Interviewer: The target is a CspA family cold shock protein from Sphingomonadaceae: MTDEGGASSESARGEPGEAVYAATVKWFDVTRGFGFLIADDPAIGDILIHFSVLQEHGRRSLPEGARVECVAVRRQRGLQAREIRSIDVTNAIEPAKRPNDRVDRLKLVETAGPFVTVTVKWFNRLKGYGFVVRDSDSADIFVHMETLRLGHVEDVEPGDPLRARIVEGDKGPLVVAVERVD

The starting nanobody, numbered sequentially along its chain, is: QVQLQESGGGLVQAGGSLRLSCTTSGLTSSILIMSWFRQAPGEEREFVGAIDWEGDKTDYADSVKGRFTISRDNAKNTFYLQMNSLKTEDTAVYYCAALARVPGSTTRYEDYWGQGTQVTVSS

Backbone model:
């Protein structure tokens, strides 16, 4: 067996049609319980992952940017992960602490700045996040899909104006509340 | 592009059962994940459950676990929501949604939504 890093042609032992992949977490939708990994070999594309393969690791989700080694099987519509062998979160992008109750969400909003006008740069519903920009600079400001859902502005397009409250932090600016521009 | 049509909604007494259908058409070979959502009047849209196209991986909202089951019939391009032990709080418009790969891409996806079907659970 040749141990080549990132090689997508390596077959997994014991099962036909399985192979081992080195990959990076692209995103994980905690609501639906699915996510995608991107294999190191760009010719392979995305690998669909379900939270059930994370249960042995004590997890229900993965942060963006985590490195994984997984066993995946080719199905009719692409690769699906069957087993996660290792998870390395050293370089992962940790999302803001998940405020699962209203008290935590309200406290984040209390510490944020006032509503300001921002422009949607792009938003990817499959990834569950996007970026907005302020008129005062070109810095990308992260916005999660759940924030848009709570503000009732789920149908955004590039160039759309929004009102947003922003928290400034060591990891950069984050949108914590939005509303439509009247 | 993918088109979705829900059916099977209606009036049912509490404790009863109902099966919703979501028929898919168009570029259905691109669908990767099917989901059910619901929305009661004056409330936010709520996740109900999801299933991958291959049909062996599911996730459900806690409020419906053990009562609702998602399944599929690939030959009919149809996904189902079997709802058992219905409660009045299950009253809502139910939507199916499909996450589908953009043709020619391995990294781009789009969500498609049905128009919804009303479920009313009476006491």
């Amino acid at each position: 067996m040749t141990d080549e890093g990132g090689a997508s042609s390596e077959s997994a032992r014991g099962e036909p049609g399985e192979a081992v992949y080195a990959a990076t977490v692209k995103w994980f939708d905690v609501t639906r319980g699915f996510g995608f990994l991107i294999a190191d070999d760009p010719a392979i594309g995305d690998i669909l992952i379900h939270f059930s393969v994370l249960q042995e690791h004590g997890r229900r989700s993965l942060p963006e940017g985590a490195r994984v080694e997984c066993v995946a099987v080719r199905r009719q519509r692409g690769l699906q992960a069957r087993e996660i062998r290792s998870i390395d979160v050293t370089n992962a992008i940790e999302p803001a602490k998940r405020p699962n109750d209203r008290v935590d969400r309200l406290k984040l909003v209390e510490t944020a700045g006032p509503f300001v006008t921002v422009t949607v740069k792009w938003f990817n519903r499959l990834k569950g996040y996007g970026f907005v920009v302020r008129d005062s600079d070109s810095a990308d400001i992260f916005v999660h899909m759940e924030t848009l859902r709570l503000g009732h502005v789920e149908d955004v397009e590039p160039g759309d104006p929004l009102r947003a409250r922003i928290v400034e932090g060591d990891k950069g600016p984050l949108v914590v509340a939005v509303e439509r521009v009247d | 592009q993918v088109q979705l049509q829900e059916s099977g909604g209606g009036l049912v007494q509490a404790g009863g059962s109902l099966r919703l259908s979501c028929t898919t058409s168009g570029l259905t070979s691109s669908i990767l994940i099917m989901s059910w959502f619901r929305q009661a009047p004056g409330e936010e849209r709520e996740f109900v459950g999801a299933i991958d196209w291959e049909g062996d991986k599911t996730d459900y909202a806690d409020s419906v676990k053990g009562r609702f089951t998602i399944s599929r019939d690939n030959a009919k391009n149809t996904f189902y929501l079997q709802m058992n032990s219905l409660k009045t709080e299950d009253t809502a418009v139910y939507y199916c949604a499909a996450l589908a790969r953009v043709p020619g891409s391995t990294t781009r996806y789009e969500d498609y939504w049905g128009q919804g079907t009303q479920v009313t659970v009476s006491s």

Designer: All structures and mutation effects here are computed predictions, not measurements.

Interviewer: What does Thr58→Leu do in the nanobody's CDR2?

Designer: It underperforms the starting design in silico. Neither version settles into a reliable pose, so no contact explains the difference.

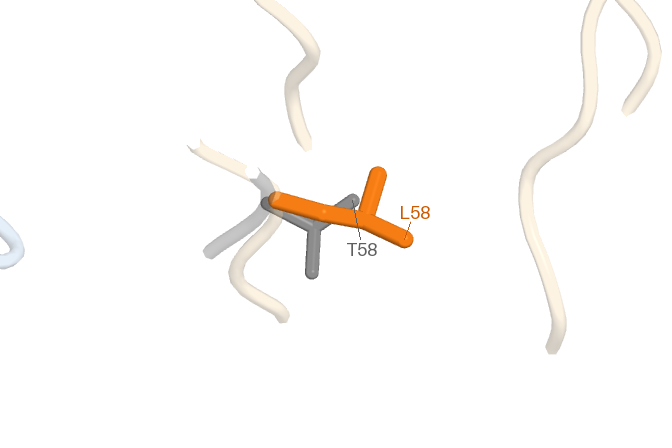
Thr58→Leu, with no target residue close enough to draw; close-ups show old side chains in gray, new ones in orange and target residues in blue. Dashes in these pictures mark polar contacts in a single prediction; the text follows the consensus of the predictions, so the two can differ.

Interviewer: And Asp111→Tyr in CDR3?

Designer: That is predicted to weaken binding. An aromatic ring replaces a negative charge, but the pose remains too uncertain to say why that matters.

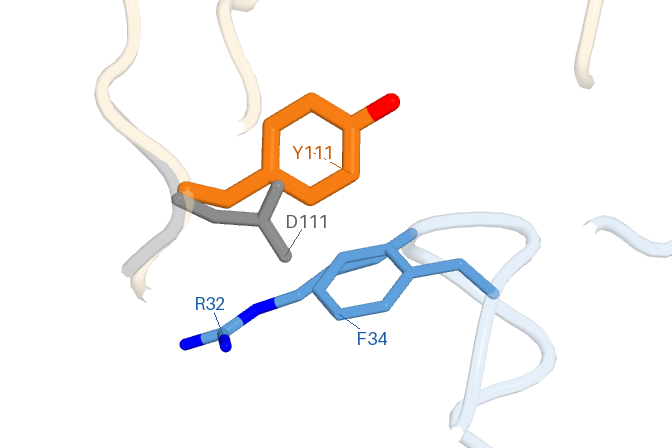
Asp111→Tyr, with target Arg32 and Phe34.

Interviewer: What about Ser29→Glu in CDR1?

Designer: The prediction is essentially unchanged. The longer, acidic side chain brings no dependable pose and is not kept.

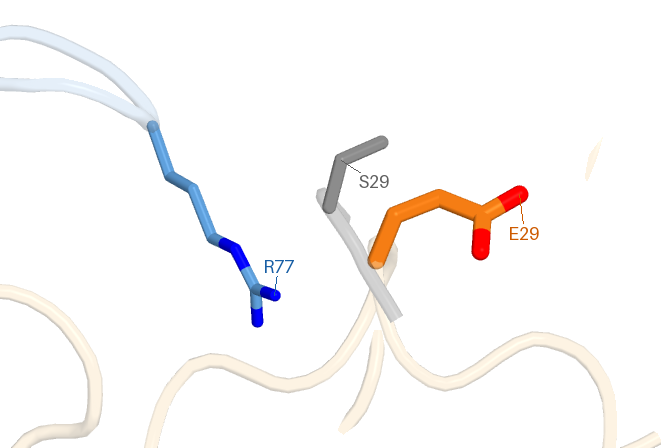
Ser29→Glu, with target Arg77.

Interviewer: Suppose Ile33→Val in CDR1 accompanies Thr58→Leu?

Designer: The pair makes a poorer predicted binder, still without a clear placement. Leu58 also does poorly alone, so this says little about the smaller side chain at 33.

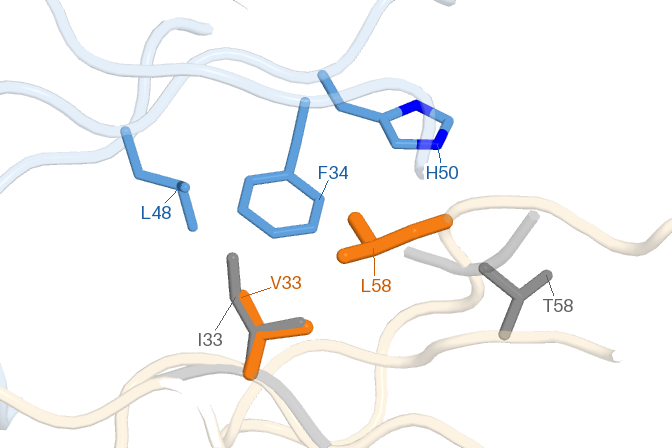
Ile33→Val and Thr58→Leu, with target Phe34, Leu48 and His50.

Interviewer: How do Ser35→Phe in CDR1 and Arg101→Leu in CDR3 fare together?

Designer: They are expected to reduce affinity. Both add hydrophobic character, but the pose is unresolved and neither can be singled out. The starting design remains the running best.

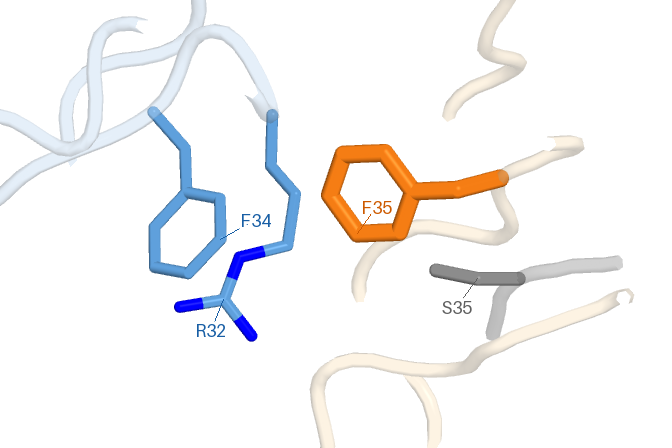
Ser35→Phe, with target Arg32 and Phe34.

Interviewer: What follows from Arg108→Leu in CDR3?

Designer: The modelled interface improves, and this becomes the running best. A credible pose now appears, although Leu108 only grazes target Lys26. Removing a positive charge may ease the approach to a surface rich in lysine and arginine; the leucine's own contact explains little.

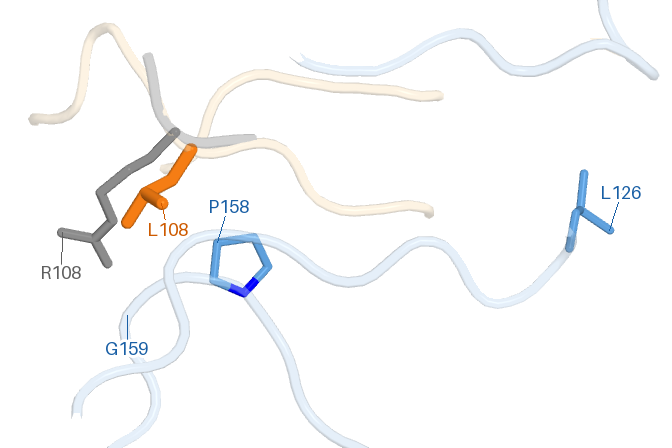
Arg108→Leu, with target Leu126, Pro158 and Gly159.

Interviewer: On that design, what does Asp52→Pro do in CDR2?

Designer: It performs about equally in silico and is not adopted. Asp52 lies against target Phe34 and hydrogen-bonds to target Gln80, whereas proline merely brushes Gln80. Binder Lys57 also loses Phe34, but the backbone of binder Glu54 gains a hydrogen bond to Gln80, which may compensate.

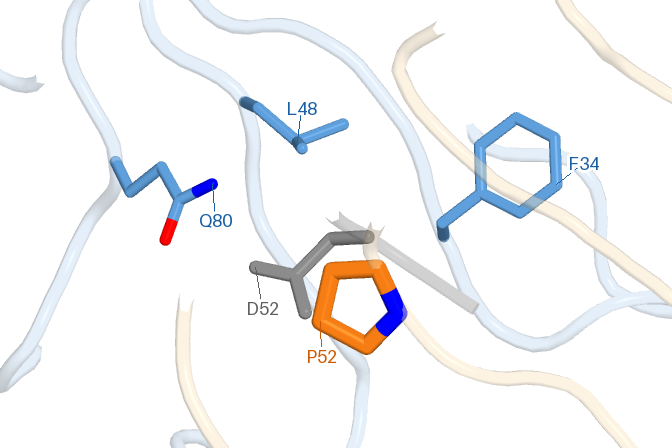
Asp52→Pro, with target Phe34, Leu48 and Gln80.

Interviewer: What about Ile33→Val with Asp111→Asn?

Designer: The modelled interface deteriorates sharply, and no reliable pose survives. In the running best, Ile33 rests on target Phe34 and Asp111 forms a salt bridge with target Arg32. Trimming one and neutralizing the other plausibly loosens both holds, though their shares cannot be separated.

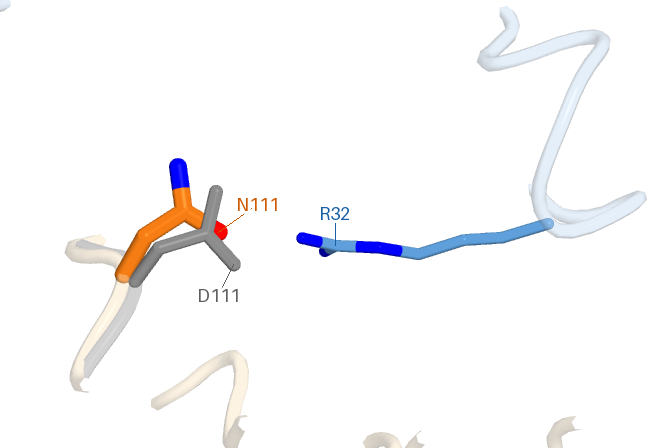
Asp111→Asn, with target Arg32.

Interviewer: And Trp53→Gln in CDR2?

Designer: This is a far poorer predicted binder, with no convincing placement. Trp53 lies against target Arg77. A broad aromatic ring suits arginine's flat, charged end and aliphatic stem, and glutamine probably cannot replace that surface.

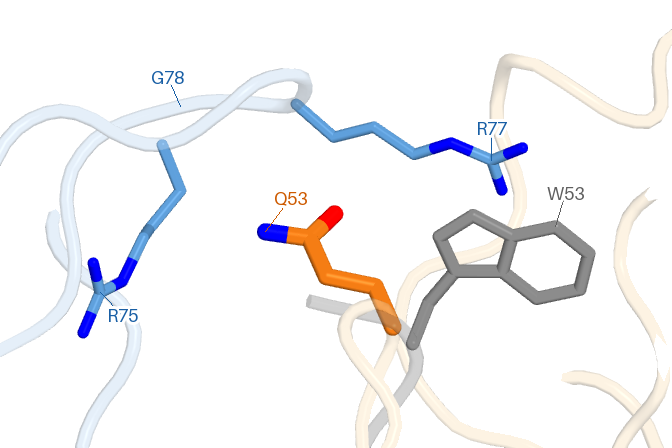
Trp53→Gln, with target Arg75, Arg77 and Gly78.

Interviewer: How does Thr58→Val compare?

Designer: Expected affinity stays about level, so threonine stays. Both residues hydrogen-bond to target His50 through their backbone, suggesting the hydroxyl is dispensable. The pose shifts, with binder Lys57 hydrogen-bonding to target Ser52 and binder Tyr109 meeting target Trp27, for no net gain.

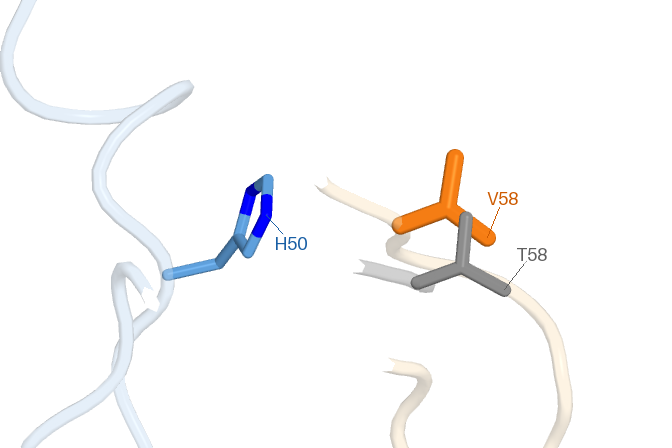
Thr58→Val, with target His50.

Interviewer: What happens next door with Asp59→Ala?

Designer: It is predicted to strengthen binding and becomes the running best. Asp59 sits against target Phe51 and forms a salt bridge with target Arg60. Alanine only skims target Arg32, His50 and Phe51, while binder Ala50 gains contact with target Phe34. Perhaps holding a charge against an aromatic ring costs more than the salt bridge returns.

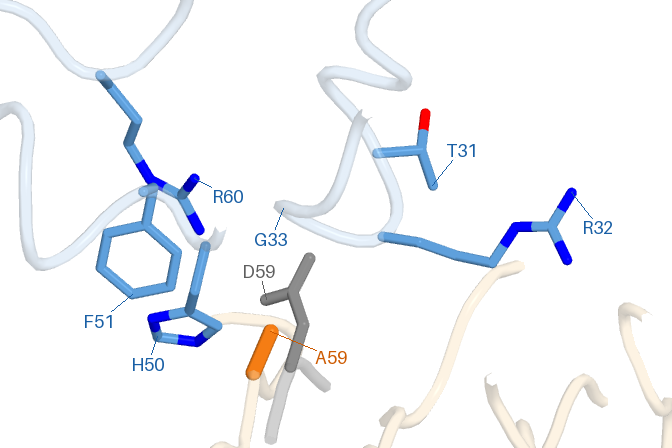
Asp59→Ala, with target Thr31, Arg32, Gly33, His50, Phe51 and Arg60.

Interviewer: And Asp52→Ala together with Asp111→Asn?

Designer: They underperform badly in silico, and the pose becomes uncertain. Asp52's contacts with target Phe34 and Gln80 go, along with Asp111's salt bridge to target Arg32. Proline is tolerated at 52 and both pairs containing Asn111 fail, which casts suspicion on Asn111 without isolating it.

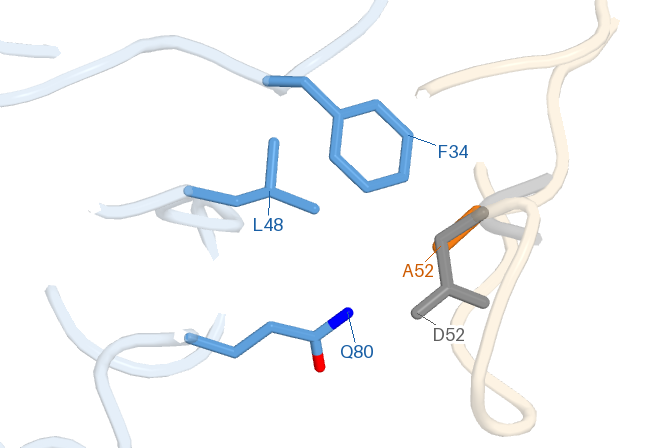
Asp52→Ala, with target Phe34, Leu48 and Gln80.

Interviewer: What does the step combining Asp52→Leu and Thr58→Asn give?

Designer: A better predicted binder, and both mutations are carried forward. Leu52 trades target Phe34 and Gln80 for target Leu48, a natural hydrophobic partner, while Asn58 keeps the backbone hydrogen bond to target His50.

The surroundings rearrange too. Binder Glu54 settles against target Arg77 and bonds through its backbone to Gln80. Binder Leu99 moves from target Trp27 to Phe34, which binder Ala50 and Lys57 leave. Neither mutation can take the credit alone.

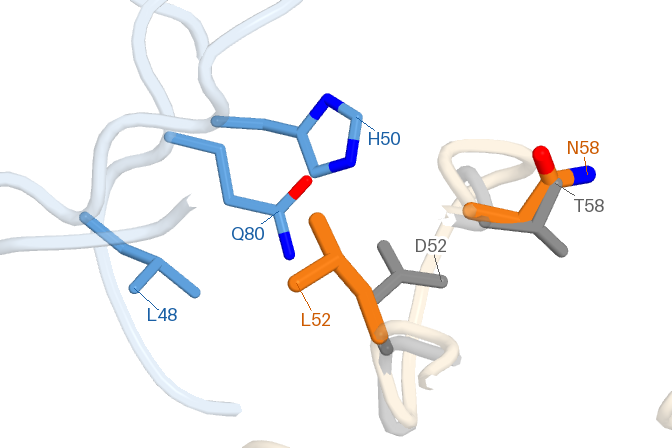
Asp52→Leu and Thr58→Asn, with target Leu48, His50 and Gln80.

Interviewer: What does Asp111→Asn do by itself here?

Designer: It is expected to reduce affinity, so aspartate stays. The salt bridge with target Arg32 becomes a hydrogen bond. Since asparagine is nearly the same shape, the charge seems to matter, consistent with the earlier loss from tyrosine.

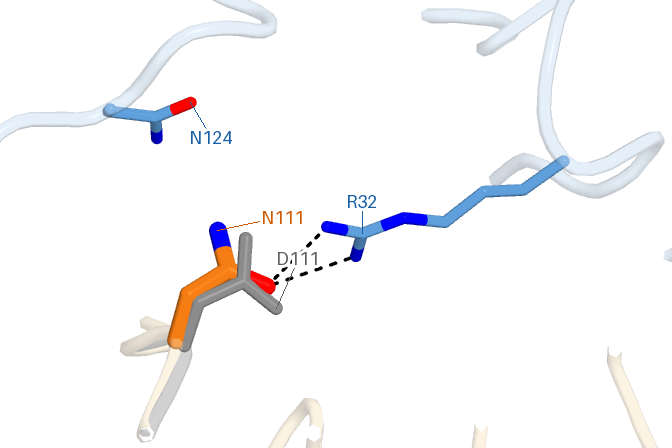
Asp111→Asn, with target Arg32 and Asn124.

Interviewer: And Ala59→Leu?

Designer: It outperforms the running best in silico and takes its place. Where alanine hardly reaches the target, leucine presses against target Arg32 and Phe51, and binder Leu52 gains contact with target His50. With alanine already preferred to aspartate, this site appears to favor a nonpolar side chain long enough to fill it.

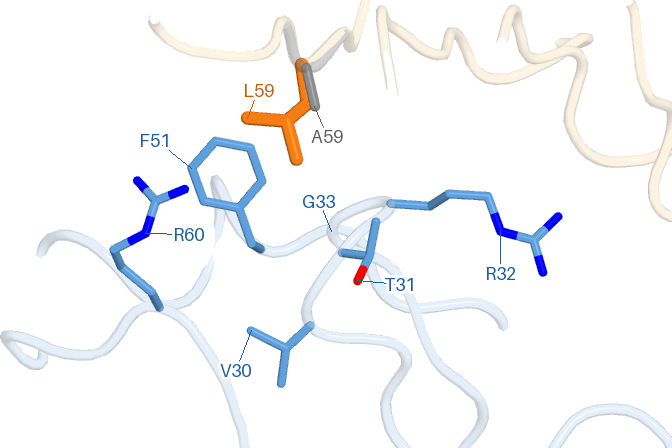
Ala59→Leu, with target Val30, Thr31, Arg32, Gly33, Phe51 and Arg60.

Interviewer: What about Asn58→Leu?

Designer: The modelled interface deteriorates, so asparagine stays. The backbone hydrogen bond to target His50 is lost, and leucine makes only glancing contact with His50 and target Phe51. The pose shifts, bringing binder Thr107 against target Asp46. Threonine, valine and asparagine all keep that bond, so leucine's bulk may disturb the backbone's placement.

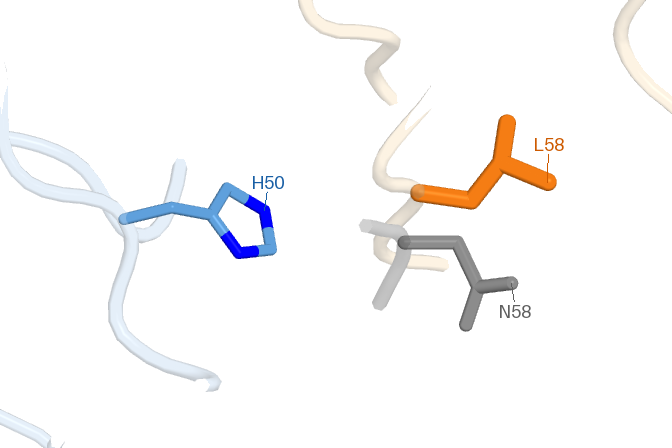
Asn58→Leu, with target His50.

Interviewer: How does Glu54→Asp in CDR2 fare?

Designer: Predicted binding hardly changes, and glutamate is retained. Glu54 lies along target Arg75, Gln76 and Arg77, hydrogen-bonds to the backbone of the latter two, and uses its own backbone to bond to target Gln80. The shorter aspartate gives up the bond to Gln76 and the packing on Arg77 but keeps the rest. Binder Trp53 gains contact with Gln76, possibly offsetting the loss.

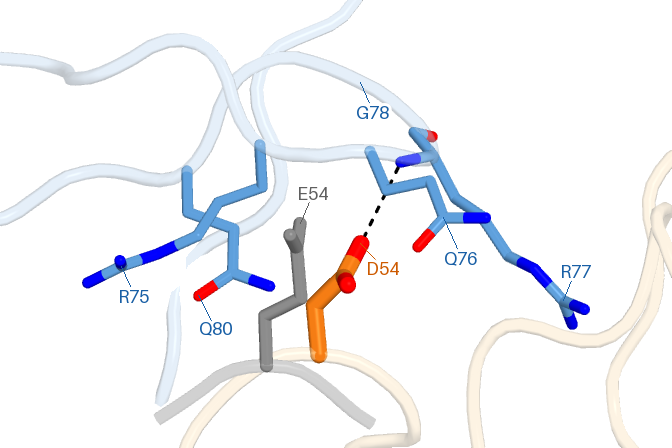
Glu54→Asp, with target Arg75, Gln76, Arg77, Gly78 and Gln80.

Interviewer: Which design comes out best overall?

Designer: The one carrying Asp52→Leu, Thr58→Asn, Asp59→Leu and Arg108→Leu. It is a far better predicted binder than the start, with a confidently modelled interface: QVQLQESGGGLVQAGGSLRLSCTTSGLTSSILIMSWFRQAPGEEREFVGAILWEGDKNLYADSVKGRFTISRDNAKNTFYLQMNSLKTEDTAVYYCAALARVPGSTTLYEDYWGQGTQVTVSS

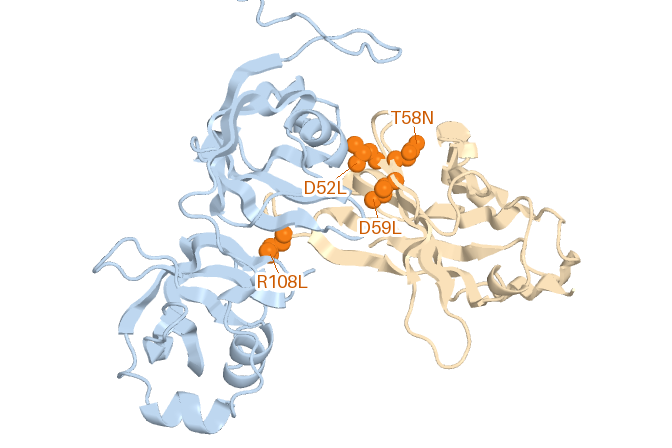
The final complex, with the target in pale blue, the binder in pale orange and side chains that differ from the start as orange spheres.

Interviewer: What does this target want from a binder?

Designer: The predictions favor hydrophobic cover for its exposed strands. Binder Leu32, Ile33, Leu52 and Leu99 together cover target Phe34, Phe36, Leu48 and His50. Binder Tyr109 lies against target Trp27 and Phe36 and hydrogen-bonds to target Asp46. Several of these positions are never varied alone, so their importance is inferred from the modelled structure.

Target Arg32 is best met with both charge and packing: an acid at binder 111, framework Phe37 and Phe47 alongside, and leucine at 59, which also reaches target Phe51.

The target loop around Arg77 favors tryptophan at binder 53 and accepts either acid at 54. Arg77 also hydrogen-bonds with binder Arg101 and the CDR1 backbone. At binder 58, the predictions favor a compact residue that preserves the backbone bond to target His50.

They disfavor neutralizing 111, replacing the ring at 53 with glutamine, leucine at 58, aspartate at 59 and arginine at 108. A salt bridge has to be judged in its setting: the one at 111 appears worth keeping, while the design improves in silico without the one at 59.